An antibody Fv and the surface of barstar

The surface we are looking at belongs to barstar, the inhibitor of barnase, here from Pseudomonadota. Our antibody covers a patch made mostly of helices, with some loop alongside, where acidic, basic and hydrophobic side chains all lie within reach.

The target sequence is: MSATEAVVVMDGTRLVGHDKFHDSFAETFGFPDFYGRNMDAWIDCMSCLDDPDAGMSKLTIEPGKALTVRINNYLHFKDAAPQQWVDLMECAAFVNWRRTEKGRGAVLALAFYD

The starting Fv is: VH: QVQLQESGPGLVKPSETLSLTCTVSGFSVEYNGWHWVRQAPGKGLEWLGVIYAEEGPTYNTPFTSRLTISVDTSKNQFSLKLSSVTAADTAVYYCARSRILALDHWGQGTLVTVSS VL: EIVLTQSPDFQSVTPKEKVTITCRASQSVDVYLHWYQQKPDQSPKLLIKHIKVLQSGIPSRFSGSGSGTDFTLTINSLEAEDAATYYCQQFHKYIATFGQGTKLEIK

Computed backbone of the complex, before any changes:
Amino acid sequence: MSATEAVVVMDGTRLVGHDKFHDSFAETFGFPDFYGRNMDAWIDCMSCLDDPDAGMSKLTIEPGKALTVRINNYLHFKDAAPQQWVDLMECAAFVNWRRTEKGRGAVLALAFYD
Amino acid sequence: QVQLQESGPGLVKPSETLSLTCTVSGFSVEYNGWHWVRQAPGKGLEWLGVIYAEEGPTYNTPFTSRLTISVDTSKNQFSLKLSSVTAADTAVYYCARSRILALDHWGQGTLVTVSS
Amino acid sequence: EIVLTQSPDFQSVTPKEKVTITCRASQSVDVYLHWYQQKPDQSPKLLIKHIKVLQSGIPSRFSGSGSGTDFTLTINSLEAEDAATYYCQQFHKYIATFGQGTKLEIK
Repeated sequence: MSATEAVVVMDGTRLVGHDKFHDSFAETFGFPDFYGRNMDAWIDCMSCLDDPDAGMSKLTIEPGKALTVRINNYLHFKDAAPQQWVDLMECAAFVNWRRTEKGRGAVLALAFYD
Repeated sequence: QVQLQESGPGLVKPSETLSLTCTVSGFSVEYNGWHWVRQAPGKGLEWLGVIYAEEGPTYNTPFTSRLTISVDTSKNQFSLKLSSVTAADTAVYYCARSRILALDHWGQGTLVTVSS
Repeated sequence: EIVLTQSPDFQSVTPKEKVTITCRASQSVDVYLHWYQQKPDQSPKLLIKHIKVLQSGIPSRFSGSGSGTDFTLTINSLEAEDAATYYCQQFHKYIATFGQGTKLEIK
């Protein structure tokens, strides 16, 4: 995965529902066994994508770079799970905001493909 | 449109168990954190604990031996049981939801009095 | 346990004045410091989350600032409806705590 084109593709149809959402992210990113399976835990894991020593994700990127999570079939996810859609938007924004408040760069971008 | 409503007996005898239910509408309890907070008459807010449906509860330290918080996703409710109550447990009990660790929605509160 | 200490405990203030309430944490709470308003006989209402993020519907005269352990809630031109008790609250890590509260009254 190149530093300028780091993209992970996820299927929005597999994100519908609490268990599927967290299983999909935990499998894709290799979250630790103690992952709490809630959005607060998701924030902690995703905030550490550029820190392989944190042990919060097996999939990591170079420090100072950002990862794009491309969600295919995004309208299906948004329409079937509007509560989760809003949570994903807010939590992804919060990941970057918290890092910026600490003088670090954004680490996460979302892209939506139909 | 998220709404939380506490329900349960307003009077509980000393040494018995205080039991409350929070009914949630407009949002599923399987997401986010669900909290109990209480406020004794004329006093400040005291956090009791939180439950996440998949992870289970976390309790404030003084309450770990007496407090049980549980969730029923089929009824979209979460509940509090506080055992061995005394007059010191008289308070208004609030349920609340957290999002990114802030309590953004609260129930209206229910007064529970512990008296003989 | 993270202890939050508010100052002052009580303040009587004149309308239109600027009011500052402080909250000091016994250890760092990262960005997880929030402010709530509670009017008599009402539930608490979230005013500001994550130090400085104003909630929808809250007047812009309210603002928050600080970092790490020292935080401030500011009301930049007090209105009569702002008479209430204000609480800071942290939820860094596993256990949340509230400050003891600051009661504001109108002179």

Nobody has measured binding here; every structure and every effect we discuss is a computer prediction.

Antibody residues carry H: for the heavy chain or L: for the light chain and are numbered sequentially along each. Residues without a prefix are barstar's, so H18 is a target histidine. At the start, CDR-H1 lies by H18 and Q83, CDR-H2 by N38 and D40, and CDR-H3 spans from D40 to F94, while the light chain covers the stretch from F94 to K102. Each candidate makes one replacement in the reference, meaning the best design so far.

1. In the event of H:E30S, affinity for the target is predicted to stay put. The glutamate in CDR-H1 rests against H18, whereas the shorter serine finds no lasting partner. That contact seems to be worth little, and we keep the starting design.

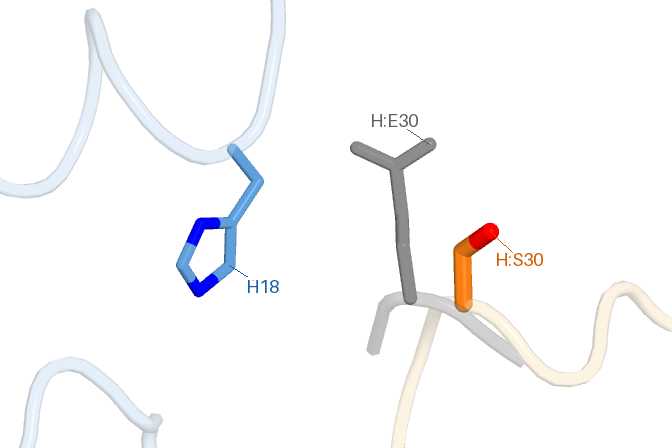
H:E30S beside H18, with the old side chain in gray, the new one in orange and the target in blue. Only one of the repeated predictions is pictured each time, with dashes for its possible hydrogen bonds; the discussion ignores those that don't recur across predictions.

2. Upon L:D30V, the complex is expected to form far less readily. This CDR-L1 aspartate makes salt bridges with R98 and K102, while valine merely grazes K102. A hydrocarbon side chain cannot pair with those positive charges, which probably accounts for the loss. The aspartate stays.

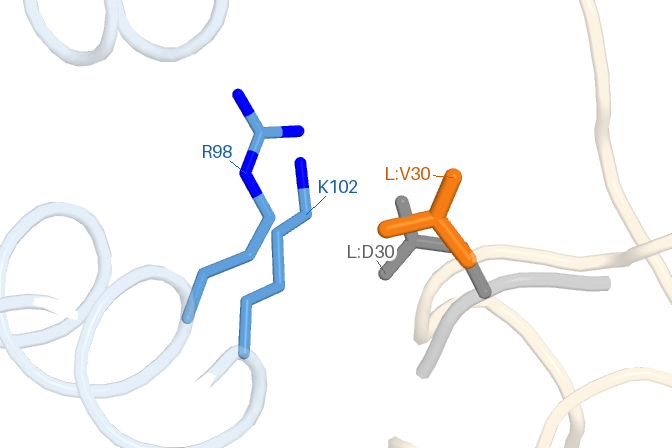
L:D30V with target residues R98 and K102.

3. Variant H:E55S behaves in the model as an improved binder and becomes the reference. The CDR-H2 glutamate touches G36 and hydrogen-bonds to N38; serine keeps only the G36 contact, and L:V31 lets go of R98. These losses do not explain the gain. One possibility is that shedding a negative charge helps near an acidic part of barstar.

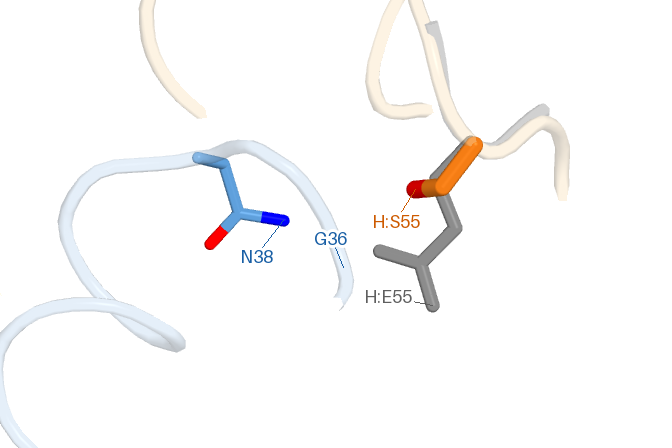
H:E55S with target residues G36 and N38.

4. For H:Y52F, predicted binding is much lower. Phenylalanine still leans on N38 from CDR-H2, but it lacks the hydroxyl that bonds to D40. New contacts elsewhere, from H:Y31 to Q83 and from L:V31 and L:Y32 to R98, do not compensate. We can infer that a polar link to D40 matters greatly, and tyrosine remains.

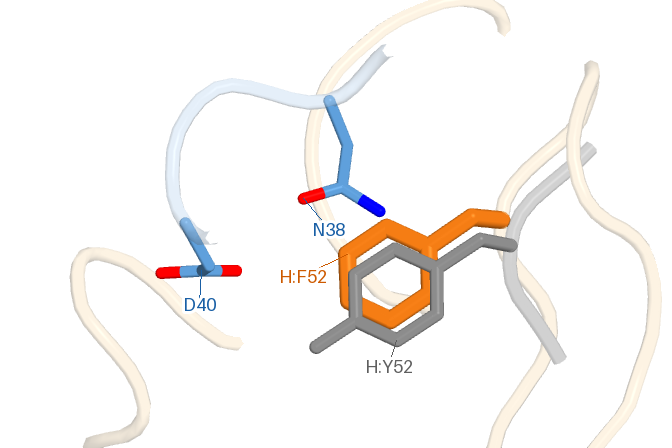
H:Y52F beside barstar's N38 and D40.

5. In the event of L:D30Q, affinity is expected to fall sharply. Glutamine hydrogen-bonds to K102, and L:Y32 picks up a bond to R98, but the aspartate's salt bridges are gone. Since a neutral polar residue fares badly just as valine does, the negative charge is probably what counts. The reference holds.

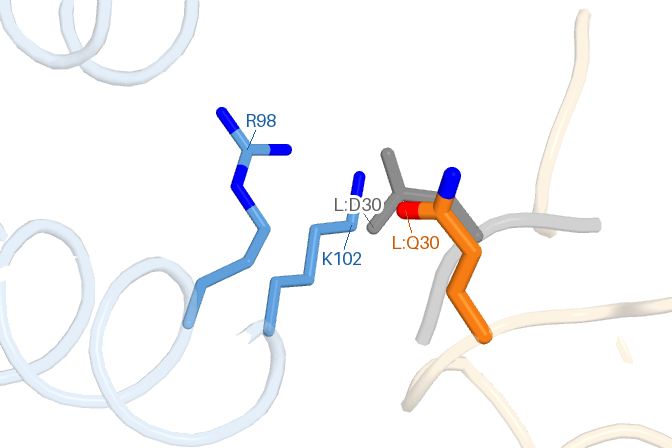
L:D30Q beside barstar's R98 and K102.

6. Upon H:L101Y, the modelled complex forms less readily. Leucine in CDR-H3 sits against D40. Tyrosine keeps that contact and adds hydrogen bonds to D44 and the D40 backbone, while H:E30 and H:I100 gain backbone bonds to H18 and D40, respectively. The contacts leave the decline unexplained, though the larger ring may be costly to accommodate. We keep leucine.

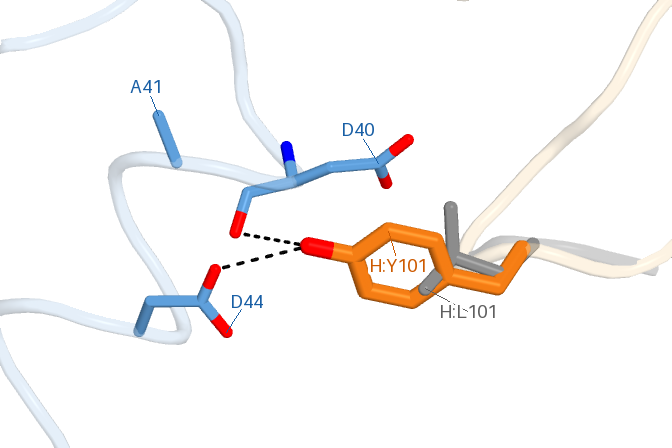
H:L101Y with target residues D40, A41 and D44.

7. Variant H:T58S is predicted to bind as well as the reference. Neither threonine nor serine at this CDR-H2 position stays in touch with barstar, so removing a methyl group presumably disturbs little. The replacement is not carried forward.

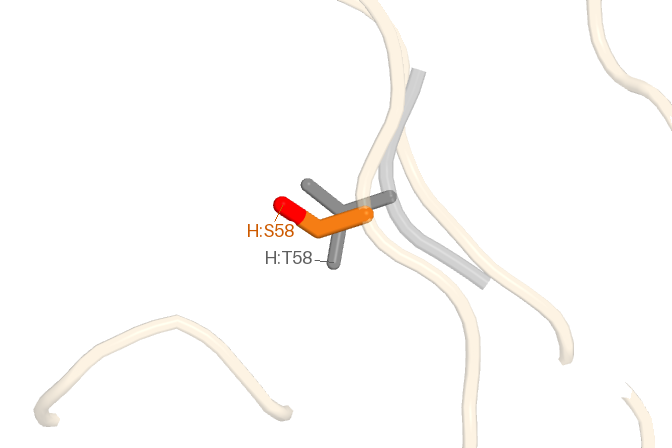
H:T58S, with no target residue near enough to be drawn.

8. For H:I100V, computed binding is lower. This CDR-H3 isoleucine nestles against I43, C91 and F94. Valine, one carbon smaller, no longer reaches C91, and a new bond from H:Y31 to the H18 backbone does not make up the difference. The hydrophobic patch seems to reward fuller coverage, and isoleucine stays.

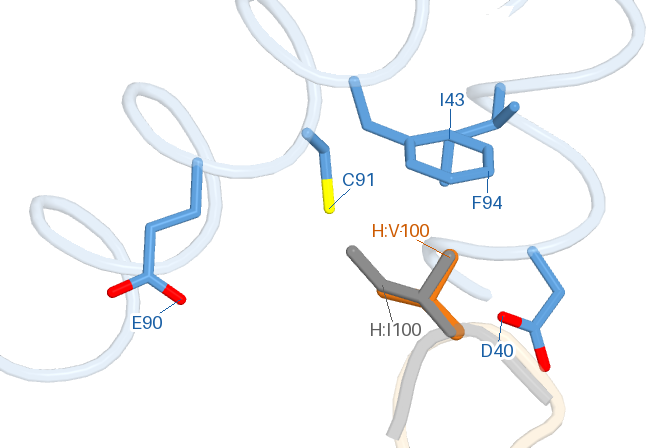
H:I100V among target residues D40, I43, E90, C91 and F94.

9. In the event of H:Y52R, affinity is predicted to decrease. Arginine makes a salt bridge with D40 but gives up the ring's contact with N38. Elsewhere, H:E54 trades its closeness to D19 for contact with N38, the H:S28 backbone bonds to Q83, and L:D30 loses its bridge to R98. The drop is milder than with phenylalanine, which suggests that engaging D40 helps, although tyrosine suits the site best and is retained.

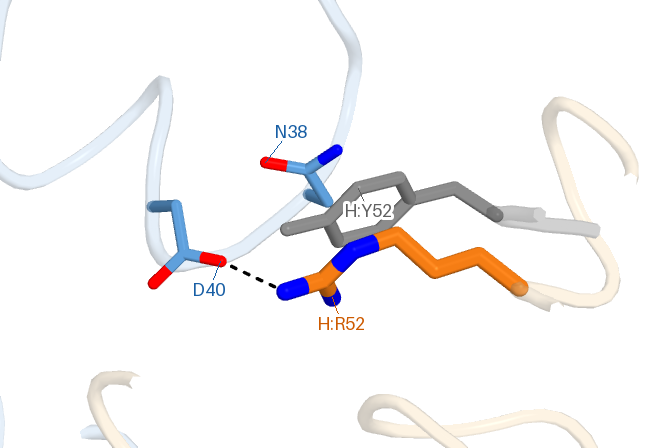
H:Y52R with target residues N38 and D40.

10. Upon H:N32Y, the complex is expected to form more readily. Asparagine in CDR-H1 only brushes D87, whereas tyrosine lies against it and hydrogen-bonds to Q83 and D87. Its longer reach plausibly turns a gap into useful interface. In addition, H:Y31 bonds to the H18 backbone, the H:I100 backbone bonds to D40, and L:V31 regains R98. This candidate, still carrying H:E55S, is our new reference.

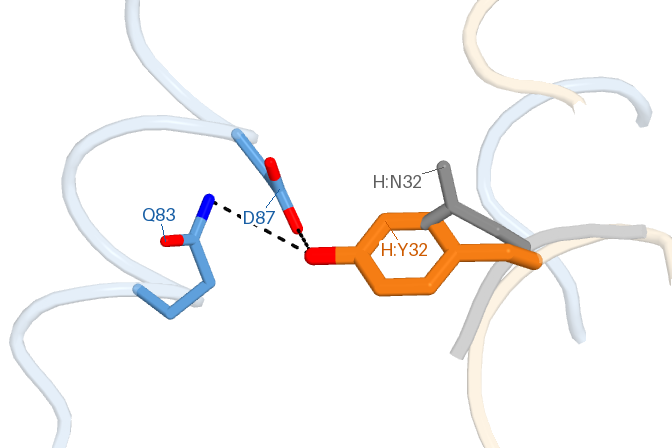
H:N32Y beside barstar's Q83 and D87.

11. Variant H:E54G behaves in the model as a binder equivalent to the reference. The CDR-H2 glutamate now touches H18 and R37 and forms a salt bridge with the latter, but it also sits near the negative D19. Glycine just skims G36, and L:V31 slips off R98. Losing an attraction and a repulsion together may roughly cancel out. The reference is unchanged.

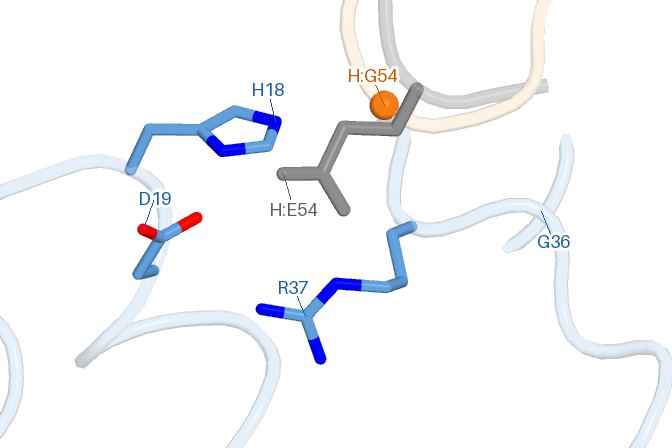
H:E54G with target residues H18, D19, G36 and R37.

12. For H:R99K, predicted binding is steady. Lysine reproduces the salt bridges that this CDR-H3 arginine makes with D87 and E90, so those acids apparently do not depend on arginine's particular shape. With nothing gained, arginine stays.

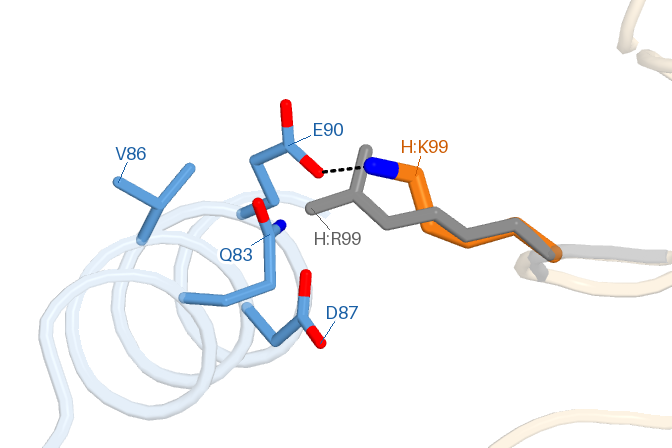
H:R99K with target residues Q83, V86, D87 and E90.

13. In the event of H:E54N, affinity is expected to hold level. Asparagine touches H18 and hydrogen-bonds to it, with neither the R37 salt bridge nor the repulsion from D19, and L:V31 again loses R98. Taken with glycine, this suggests that the charge here brings little net benefit. We continue with the same reference.

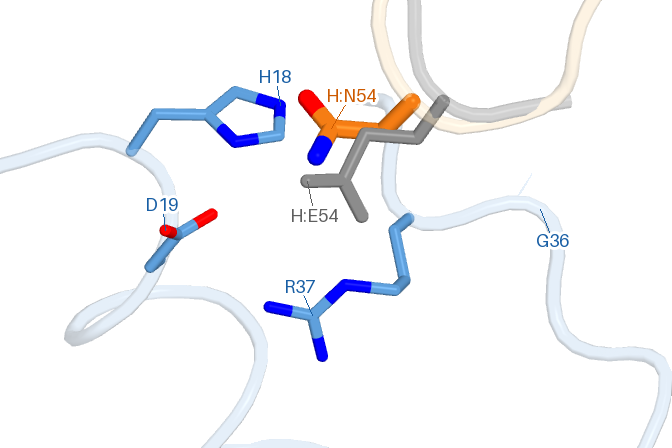
H:E54N among barstar's H18, D19, G36 and R37.

14. Upon H:E30H, the modelled complex forms about as readily. In the current reference, glutamate touches H18, bonds to it through the backbone and lies near the like charge of D19. Histidine simply rests against H18. As with serine, the position looks tolerant, and the replacement is set aside.

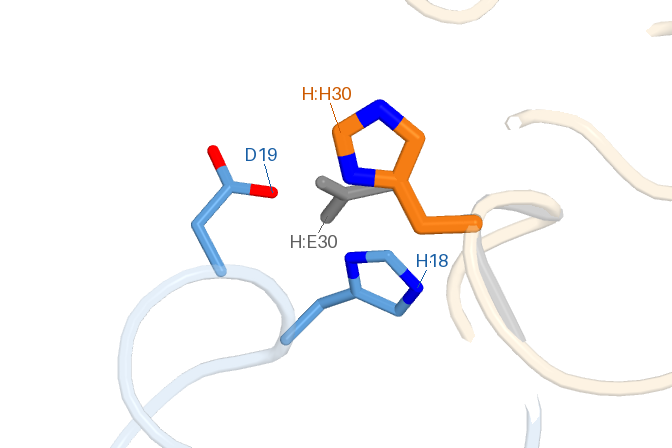
H:E30H with target residues H18 and D19.

15. Variant H:R99Y is computed to bind on a par with the reference. Tyrosine lies along D87 and E90 and offers hydrogen bonds in place of the salt bridges, while H:I100 loses its backbone bond to D40. So a positive charge seems optional when the side chain can still engage these acids. Arginine is retained.

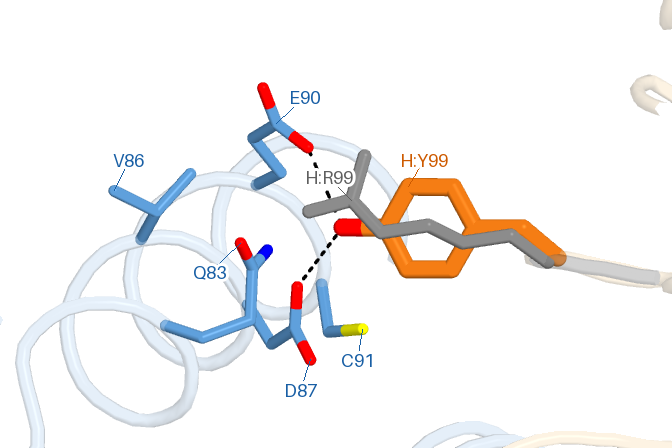
H:R99Y among target residues Q83, V86, D87, E90 and C91.

16. For H:F27R, expected binding is essentially unchanged. Phenylalanine in CDR-H1 touches Q83; arginine does too and adds a hydrogen bond, while the H:I100 backbone bond to D40 disappears. These changes may offset each other, or each may matter little. We keep phenylalanine.

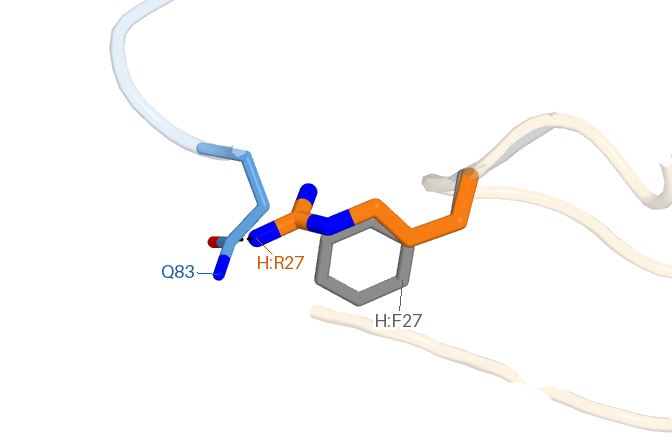
H:F27R beside barstar's Q83.

17. In the event of H:Y31M, affinity is predicted to stay where it is. The CDR-H1 tyrosine contacts H18 and Q84 and bonds to the H18 backbone. Methionine settles against Q83 instead, and H:E54 loses touch with H18. The tyrosine's contacts appear replaceable, but the reference stands.

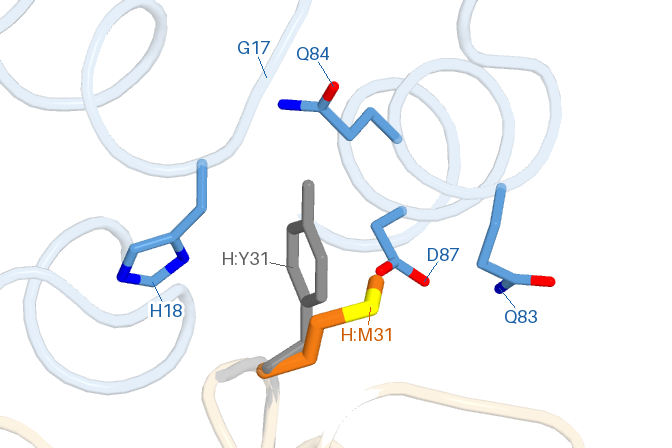
H:Y31M with target residues G17, H18, Q83, Q84 and D87.

18. Upon L:Y94Q, the complex is expected to form about as readily as before. Neither side chain keeps a contact with barstar from this CDR-L3 position, which probably explains the indifference. The H:I100 backbone bond to D40 is lost without evident cost, and the replacement is not adopted.

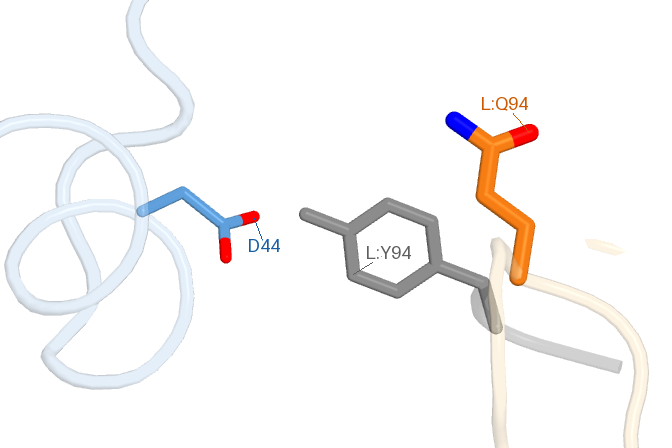
L:Y94Q with target residue D44.

The best design overall is candidate 10, which combines H:E55S and H:N32Y. It is predicted to bind far better than the start, and its interface is modelled with confidence.

Its sequence is: VH: QVQLQESGPGLVKPSETLSLTCTVSGFSVEYYGWHWVRQAPGKGLEWLGVIYAESGPTYNTPFTSRLTISVDTSKNQFSLKLSSVTAADTAVYYCARSRILALDHWGQGTLVTVSS VL: EIVLTQSPDFQSVTPKEKVTITCRASQSVDVYLHWYQQKPDQSPKLLIKHIKVLQSGIPSRFSGSGSGTDFTLTINSLEAEDAATYYCQQFHKYIATFGQGTKLEIK

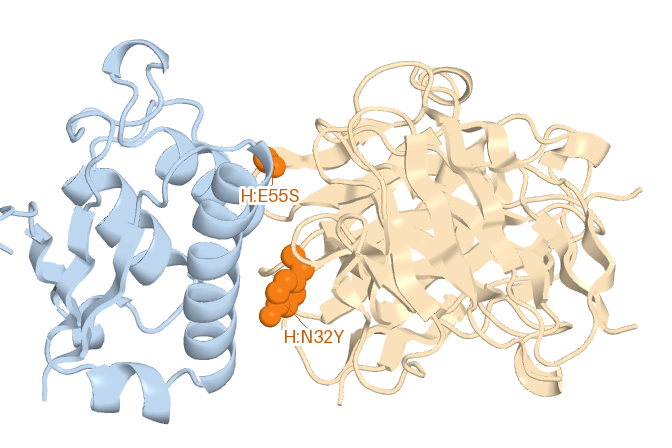
The whole final complex, with barstar in pale blue, the antibody in pale orange and the side chains from H:E55S and H:N32Y as orange spheres.

So what does barstar want from a binder? The predictions most strongly favor a negative charge at L:D30, facing R98 and K102, and a tyrosine at H:Y52, with its ring against N38 and its hydroxyl bonded to D40. They favor a hydrophobic side chain at H:I100 large enough to span I43, C91 and F94, and the reach of H:Y32 toward Q83 and D87. Small, neutral H:S55 is preferred to glutamate, and H:L101 to a bulkier tyrosine.

There is more freedom at H:R99, where arginine, lysine and tyrosine all engage D87 and E90 with similar predicted results. The replacements tried at H:F27, H:E30, H:Y31, H:E54, H:T58 and L:Y94 likewise make little difference. What the predictions advise against is neutralizing L:D30, exchanging H:Y52 for phenylalanine or arginine, shortening H:I100, and assuming that extra hydrogen bonds alone make a better design.